User: The target is fumarate reductase, or possibly one domain of it, and the binder is a nanobody.

Target sequence: MLRTTSEFTSERSPCGKVSDGRRHREDDDEGLVIDDLTFACGCRRTRHAFHDGSVRNRTIRHDGKVLTDEHSGDHEA

Starting nanobody: QVKLEESGGGLVQAGGSLRLSCAASGSTHSLHTRGWFRQAPGKEREFVADISIGDPSIYYADSVKGRFTIYRDNYKNTVYLQMNSLKPEDTAVYYCNAYSLRLMTQYWGQGTQVTVSS

A model of the two together, with the target as the first chain:
């Protein structure tokens, strides 16, 4: 498993504010890549990329509301 | 399944202090972020603080910086929120929160009431 964390500055968060934050990436080498943005305002964007090419994205506002939950490929139902 | 249990809420006078605790049990090995949100009557739930894997590991909402401190005890699998210099505006139900990257799932406690009288 590979894990990296980095900081970013001045990006537009899901709530519309310009915010600093952290980017966390994991690759489990078994068919899942996770890419997660945690904004200092409390918002979050998480992306799963699966080995079959399908992708799931979820965006969560700082109050906990799920703003988007998008699937592509075989993970659509 | 992850279960979160808050404790430590109560009534306190302005200027006082309280410490909230959030114990986690169950399948906790995948939790990336632990934190606190709060909701006052008639208002949206708002972010207070979190602690996560990485550097920097801790974020605070501007309204609580310098007054609140989040920290964890990995032995007890518990996250704490030390609240000092409390104001009536801090009155709310405080919810602990956890997030699993692999499940893309948030977990919430049932909430603990904090009431700060003037």
């Amino acid at each position: 498993m590979l894990r990296t964390t980095s900081e970013f500055t001045s990006e537009r968060s899901p709530c519309g504010k310009v915010s600093d934050g952290r980017r966390h990436r994991e690759d489990d080498d078994e068919g899942l890549v996770i890419d997660d943005l945690t904004f200092a305002c409390g918002c979050r964007r998480t992306r799963h990329a699966f080995h079959d090419g399908s992708v799931r994205n979820r965006t969560i506002r700082h109050d906990g509301k799920v703003l988007t939950d998008e699937h592509s490929g075989d993970h659509e139902a | 399944q992850v279960k979160l249990e808050e404790s430590g809420g109560g009534l306190v006078q302005a200027g006082g202090s309280l410490r909230l605790s959030c114990a986690a049990s169950g399948s906790t090995h995948s939790l990336h972020t632990r934190g606190w949100f709060r909701q006052a009557p008639g208002k949206e739930r708002e972010f207070v603080a979190d602690i996560s894997i990485g550097d920097p590991s801790i974020y605070y909402a501007d309204s609580v910086k310098g007054r609140f401190t989040i920290y964890r005890d990995n032995y007890k699998n518990t996250v704490y929120l030390q609240m000092n210099s409390l104001k009536p505006e801090d009155t709310a139900v405080y919810y602990c929160n956890a997030y699993s990257l692999r499940l893309m799932t948030q977990y919430w406690g049932q909430g603990t009431q904090v009431t700060v009288s003037s």

What is the site like?

Reply: It consists mostly of strands and is rich in arginine, with acidic and hydrophobic residues in between. All structures and binding changes here are computed predictions, not observations. Numbering is sequential along each chain, with no antibody scheme. Each trial changes the nanobody, starting from the incumbent, the best design so far.

User: What happens with glutamate in place of Gly54 and arginine in place of Ser57, in CDR2?

Reply: Predicted binding is weaker. Glu54 forms a salt bridge with the target's Arg3 but sits near its like-charged Glu26. Arg57 trades a backbone hydrogen bond to the target's Arg22 for packing there and a bridge to Glu7. Meanwhile CDR3 loses its links to the target's His24, Asp28 and the His48 hydrogen bond, which may outweigh the gains.

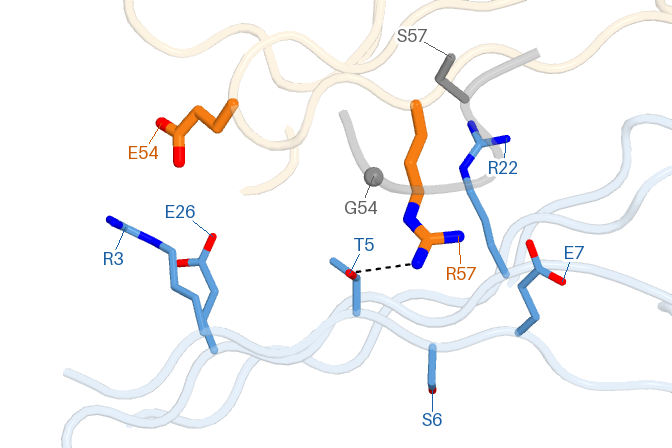
Arg57 and Glu54 with target Arg3, Glu7, Arg22 and Glu26; old side chains are gray, new ones orange and target residues blue. Dashes in these pictures mark polar contacts in a single prediction; the description keeps to bonds found in a majority of the models.

User: And lysine in place of His32, in CDR1, with aspartate in place of Pro56, in CDR2?

Reply: Predicted binding is about the same. Lys32 hydrogen-bonds to the target's His24, which histidine only grazes, while Asp56 gives up proline's packing against the target's Glu7 and Arg22. These effects may cancel, or both be small. The starting design remains the incumbent.

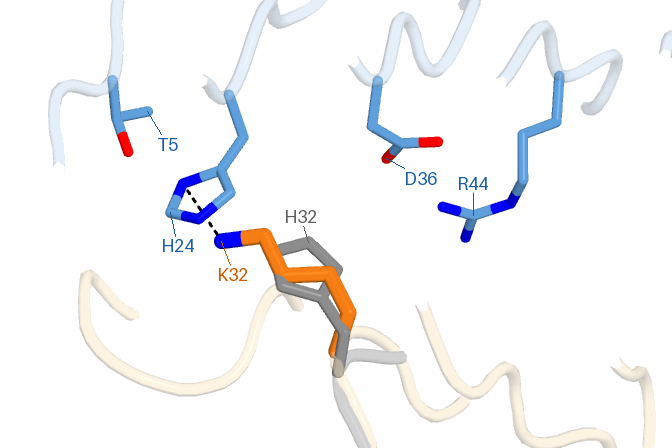
Lysine in place of His32, with target His24, Asp36 and Arg44.

User: What about serine in place of Tyr59, in CDR2, and tryptophan in place of Tyr99, in CDR3?

Reply: The prediction is much weaker binding. Tyr59 covers the target's Gly21, Arg22 and Ala40, but little serine reaches only Arg22. Trp99 packs more widely and hydrogen-bonds to the target's Asp36, yet loses tyrosine's bond to Thr46. Either change could be responsible.

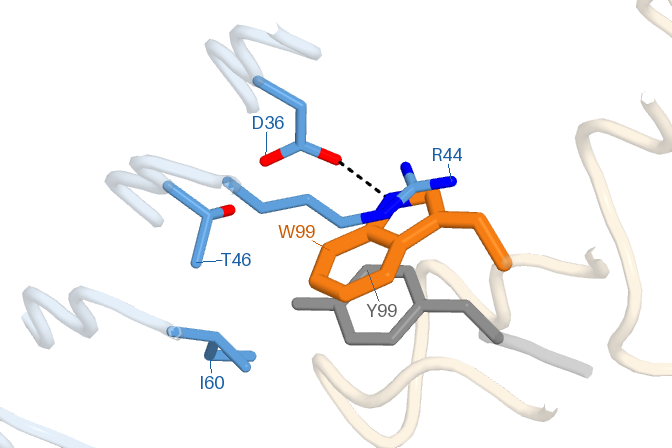
Tryptophan in place of Tyr99, with target Asp36, Arg44, Thr46 and Ile60.

User: Lysine in place of Pro56, with aspartate in place of Tyr59?

Reply: Modelled binding is far weaker. The complex has no reliable arrangement, so new contacts cannot be read. Losing the tyrosine ring's broad cover of the target is a plausible cause, though the lysine may contribute.

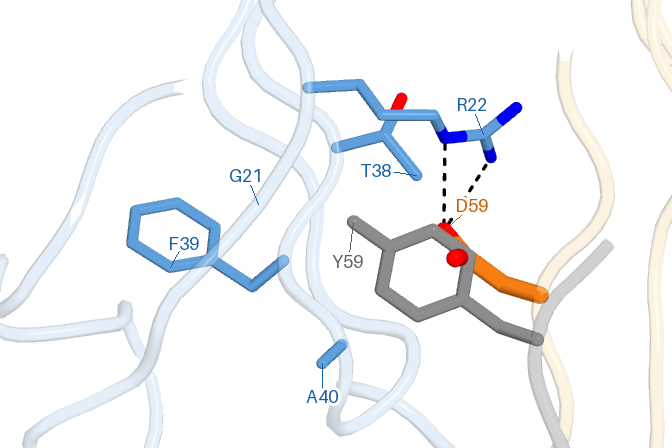
Aspartate in place of Tyr59, with target Gly21, Arg22 and Ala40.

User: Isoleucine in place of Thr33, in CDR1, and aspartate in place of Ser57?

Reply: This pair gives much weaker predicted binding, and its placement on the target is uncertain. In the incumbent, Thr33 hydrogen-bonds to the target's Arg44, and Ser57 has its backbone bond to Arg22. Isoleucine lacks threonine's hydroxyl, but the blame cannot be divided.

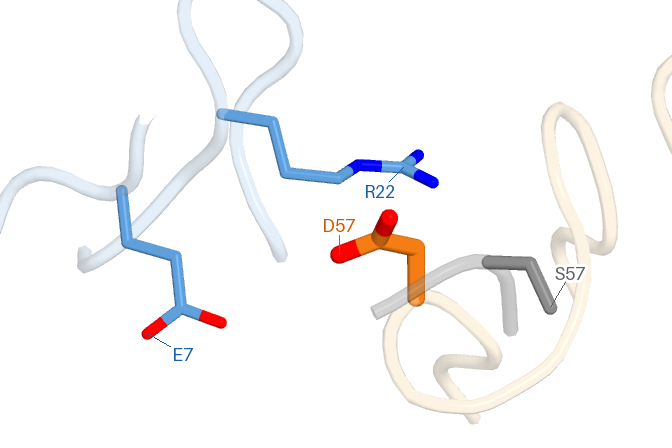
Aspartate in place of Ser57, laid onto the earlier pose, with target Glu7 and Arg22.

User: How about leucine in place of Ser52, in CDR2, and phenylalanine in place of Gln106, in CDR3?

Reply: Predicted binding is stronger, and this becomes the incumbent. Leu52 gives up serine's hydrogen bond to the target's Arg22 and only brushes that area. Gln106 rests on the target's Ile60, whereas Phe106 also reaches Arg44 and Gly64. An aromatic ring suits both a hydrophobic side chain and arginine's flat face, so it may explain the gain, though neither change is tested alone.

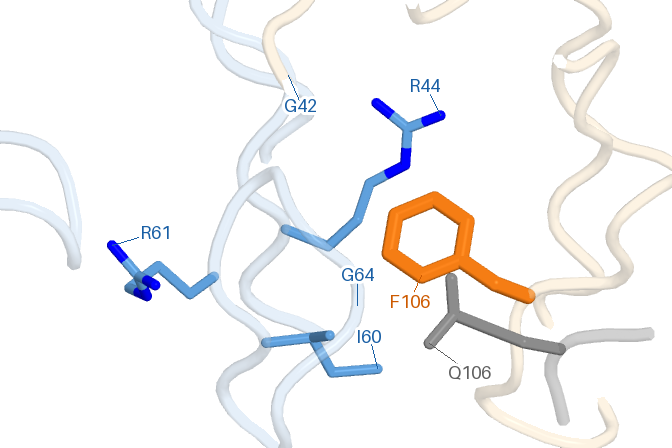
Phenylalanine in place of Gln106, with target Arg44, Ile60 and Gly64.

User: Next, isoleucine in place of Thr33 and phenylalanine in place of Tyr99?

Reply: Binding is predicted to be far weaker, with no trustworthy pose. Both changes remove a hydroxyl: Thr33 bonds to the target's Arg44, and Tyr99 to its Thr46. Since Ile33 also appears in an earlier large loss, the tyrosine's hydroxyl cannot be singled out.

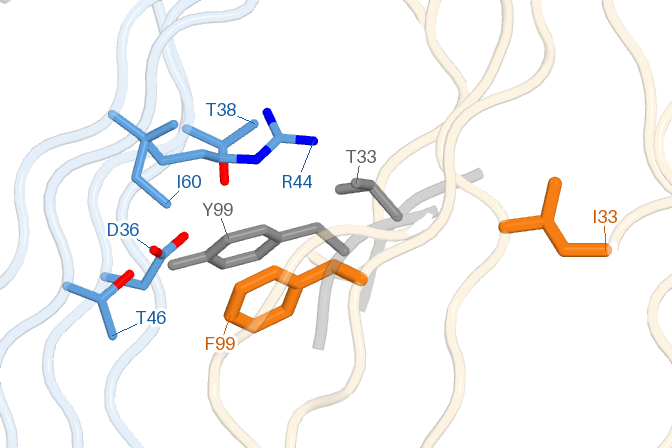
Phe99 and Ile33, laid onto the earlier pose, with target Arg44, Thr46 and Ile60.

User: Glutamine in place of Thr33, with leucine in place of Ser57?

Reply: Computed binding is much weaker. Gln33 keeps the hydrogen bond to the target's Arg44 but loses threonine's packing there. Leu57 keeps its backbone bond and adds packing on the target's Thr5 and Arg22. Elsewhere Tyr99 slips off the target's Ile60, and Phe106 off Gly64, so the larger side chains may disturb how the nanobody sits.

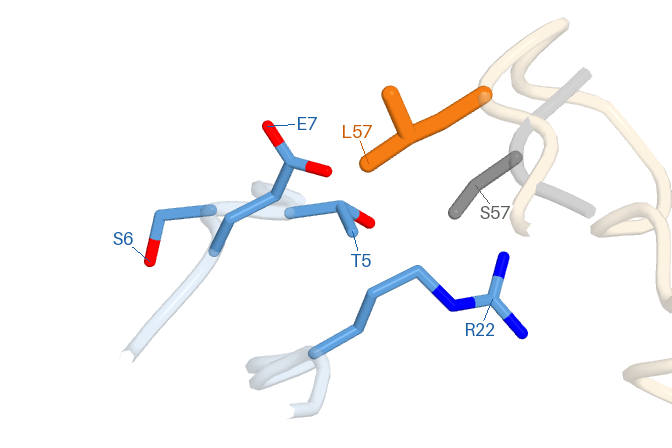
Leucine in place of Ser57, with target Thr5, Glu7 and Arg22.

User: Serine in place of Thr33, and glycine in place of Asp55 in CDR2?

Reply: The result is weaker predicted binding. Ser33 still bonds to the target's Arg44 but, lacking threonine's methyl group, no longer packs against it. Gly55 loses only a faint touch on the target's Thr5, though it may also loosen the loop.

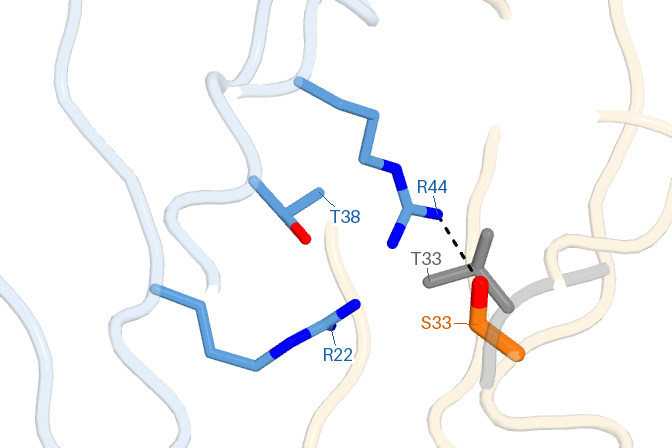
Serine in place of Thr33, with target Arg22, Thr38 and Arg44.

User: Isoleucine in place of Leu52 and glutamate in place of Tyr59?

Reply: Modelled binding comes out weaker. Ile52 gains packing on the target's Arg22. Tyr59 spans the target's Asp20, Gly21, Arg22 and Ala40 and hydrogen-bonds to the Gly21 backbone. Glu59 retains only Arg22 and brings negative charge near the target's Glu7, a seemingly poor exchange.

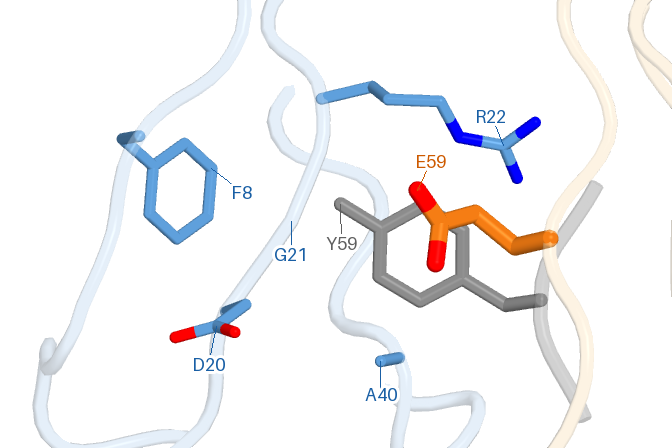
Glutamate in place of Tyr59, with target Asp20, Gly21, Arg22 and Ala40.

User: Serine in place of His29, in CDR1, with aspartate in place of Pro56?

Reply: Predicted binding is essentially unchanged, and the incumbent stays. Neither position holds a steady contact with the target before or after, which probably explains the tolerance.

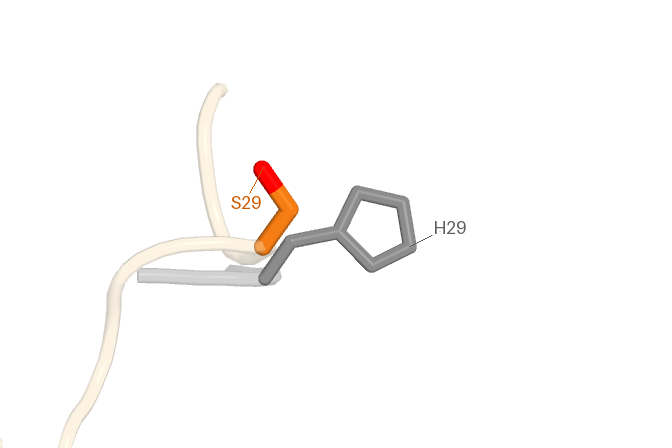
Serine in place of His29, with no target residue close enough to draw.

User: In CDR3, what about asparagine in place of Leu101 and tryptophan in place of Met104?

Reply: They give far weaker predicted binding. Asn101 hydrogen-bonds to the target's Asp36 but loses leucine's packing on Ile34 and Asp36 and its backbone bond to His48. Met104 lies along the target's Thr46, Arg47, His48, Arg56 and Arg58, with a backbone bond to Arg58. Trp104 loses that bond, along with Thr46 and Arg47. Flexible methionine may fit where a rigid ring cannot, though both changes could matter.

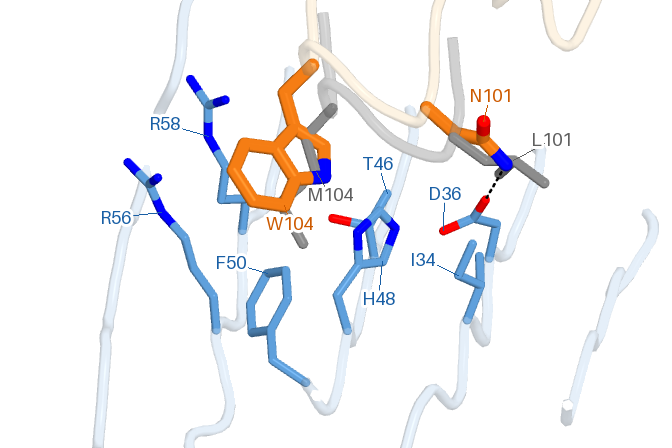
Trp104 and Asn101 with target Ile34, Asp36, Thr46, His48 and Arg58.

User: Proline in place of Tyr99 and isoleucine in place of Phe106?

Reply: Expected binding is much weaker, and no dependable pose emerges. The changes remove both rings that lie against the target's Arg44 and Ile60, along with the hydroxyl that bonds to Thr46. Proline may also distort the backbone.

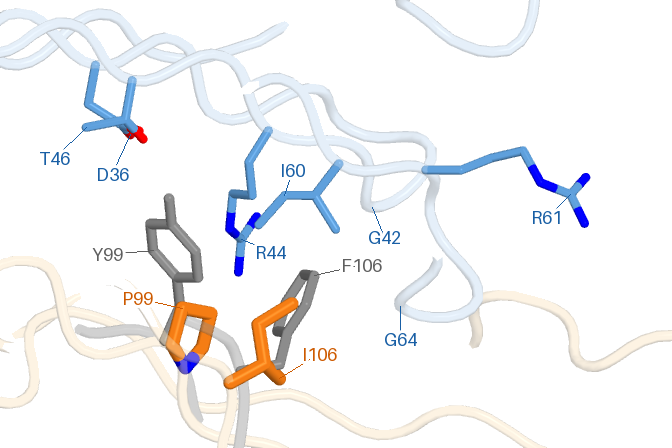
Ile106 and Pro99, laid onto the earlier pose, with target Arg44, Thr46 and Ile60.

User: Proline in place of Thr33, with isoleucine in place of Thr105 in CDR3?

Reply: Here predicted binding is far weaker. Pro33 loses both the hydrogen bond and the packing on the target's Arg44, while position 105 only skims the target's Arg58 either way. That makes proline the likelier cause.

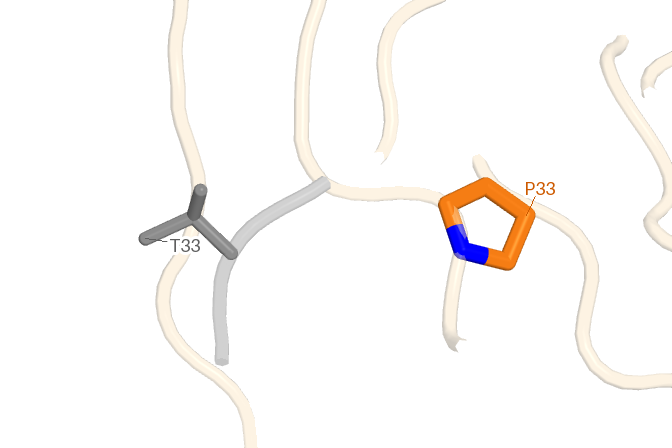
Proline in place of Thr33, with the old binder laid onto the new pose and no target residue close enough to draw.

User: In CDR1, isoleucine in place of Leu31 and serine in place of His32?

Reply: The prediction is stronger binding, making this the incumbent. Position 31 has no steady contact either way, and Ser32 gives up histidine's packing on the target's His24. Leu52 now packs there, and Tyr59 reaches the target's Glu7, but Thr33 loses its hydrogen bond to Arg44. The contacts do not clearly explain the gain.

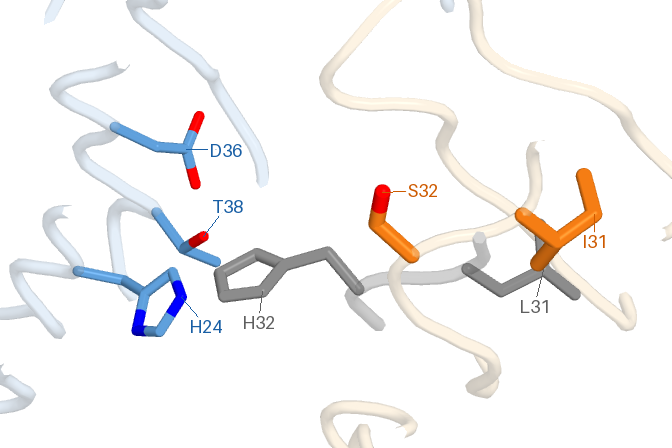
Ser32 and Ile31 with target His24, Asp36 and Thr38.

User: Isoleucine in place of Asp55 and lysine in place of Tyr59?

Reply: Computed binding is far weaker. Asp55 rests on the target's Arg3, whereas Ile55 meets its His24, which Leu52 leaves. Lys59 keeps only the target's Arg22, losing Glu7 and Gly21, including the backbone hydrogen bond. A slender chain seems unable to cover what the ring does.

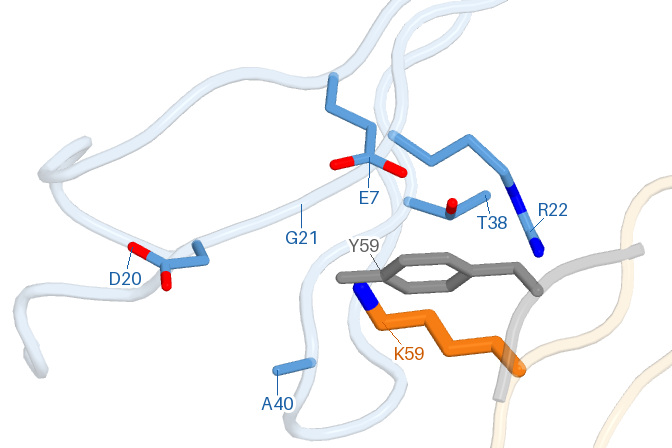
Lysine in place of Tyr59, with target Glu7, Gly21 and Arg22.

User: In CDR2, leucine in place of Ile53 and serine in place of Gly54?

Reply: Binding is predicted to be stronger, so both changes enter the incumbent. Position 53 has no steady contact before or after. Ser54 packs against the target's Arg3, where glycine makes no lasting contact. A small neutral side chain may suit this spot near the target's Glu26, although Leu53 could help by shaping the loop.

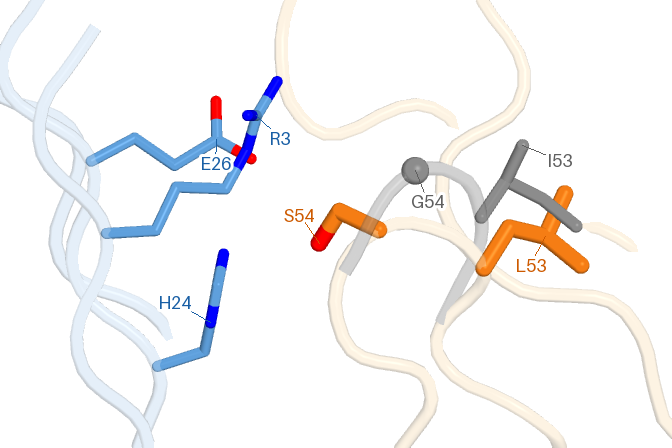
Ser54 and Leu53 with target Arg3, His24 and Glu26.

User: Aspartate in place of Thr33 and proline in place of Tyr59?

Reply: Modelled binding is much weaker. Asp33 forms salt bridges with the target's Arg22 and Arg44, which threonine now only grazes. Pro59, however, keeps just Arg22, losing the target's Glu7, Gly21 and Ala40. Matching charges apparently cannot make up for the ring, and the aspartate may carry its own cost.

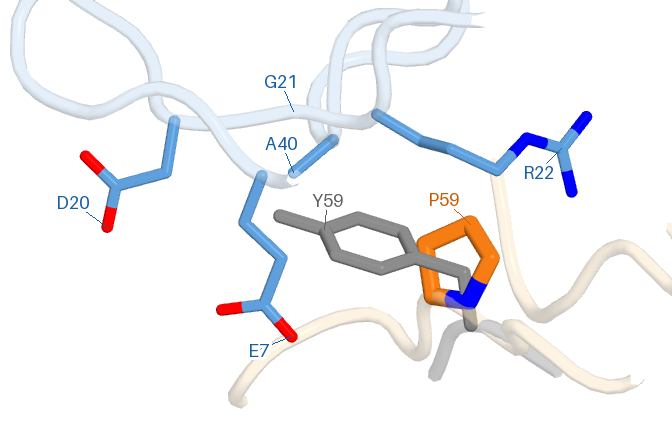
Proline in place of Tyr59, with target Glu7, Gly21, Arg22 and Ala40.

User: Tyrosine in place of Leu52 and arginine in place of Tyr59?

Reply: Predicted binding ends up weaker. Tyr52 keeps leucine's contact with the target's His24 and adds packing on Arg22 and hydrogen bonds to Asp36 and Arg44. Arg59 bonds to the backbone of the target's Thr38 and Phe39, but abandons Glu7, Gly21 and Ala40 and puts positive charge beside Arg22. Those losses may hide a benefit from Tyr52.

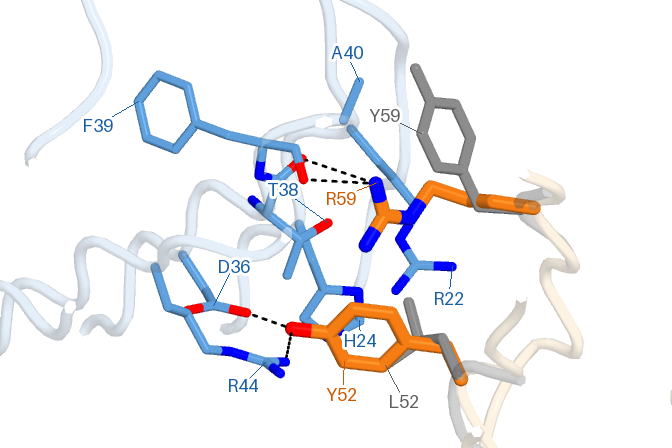
Arg59 and Tyr52 with target Arg22, His24, Asp36, Thr38, Phe39 and Arg44.

User: Which design is best overall?

Reply: The incumbent, which carries Ile31, Ser32, Leu52, Leu53, Ser54 and Phe106. Its predicted binding is far stronger than the starting design's, and its interface is modelled with confidence.

Final sequence: QVKLEESGGGLVQAGGSLRLSCAASGSTHSISTRGWFRQAPGKEREFVADILLSDPSIYYADSVKGRFTIYRDNYKNTVYLQMNSLKPEDTAVYYCNAYSLRLMTFYWGQGTQVTVSS

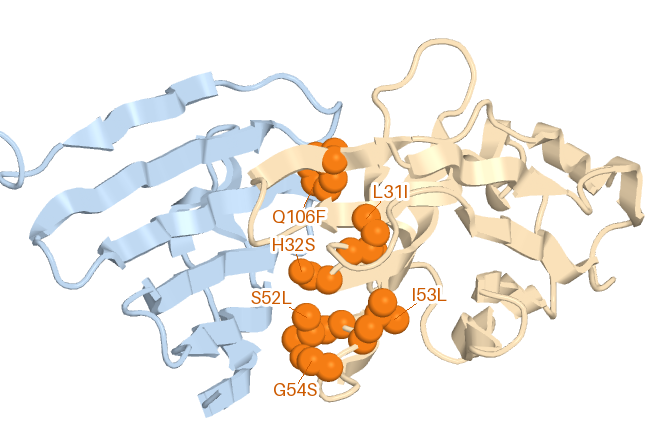
The final complex, with the target pale blue, the binder pale orange and side chains that differ from the start as orange spheres.

User: What does this target want from a binder?

Reply: The predictions favor broad packing over its strands, though the paired changes leave individual credit uncertain. In CDR3, they favor aromatic Tyr99 and Phe106 against the target's Arg44 and Ile60, with the tyrosine bonding to Thr46. Hydrophobic Leu101 and flexible Met104 add packing and backbone bonds to the target's His48 and Arg58.

In CDR2, they favor Tyr59 across the target's Glu7, Gly21, Arg22 and Ala40, leucine at 52 by His24, and small serines at 54 and 57. The nanobody's Asp50, Arg102 and framework Glu44 form salt bridges with the target's Arg22, Asp28 and Arg61 respectively, though no trial changes them.

The predictions argue against replacing Tyr59, Tyr99 or Thr33, since every variant that does so has weaker computed binding, and against bulk or charge at 57. Despite the site's many arginines, they do not favor trading packing for extra salt bridges.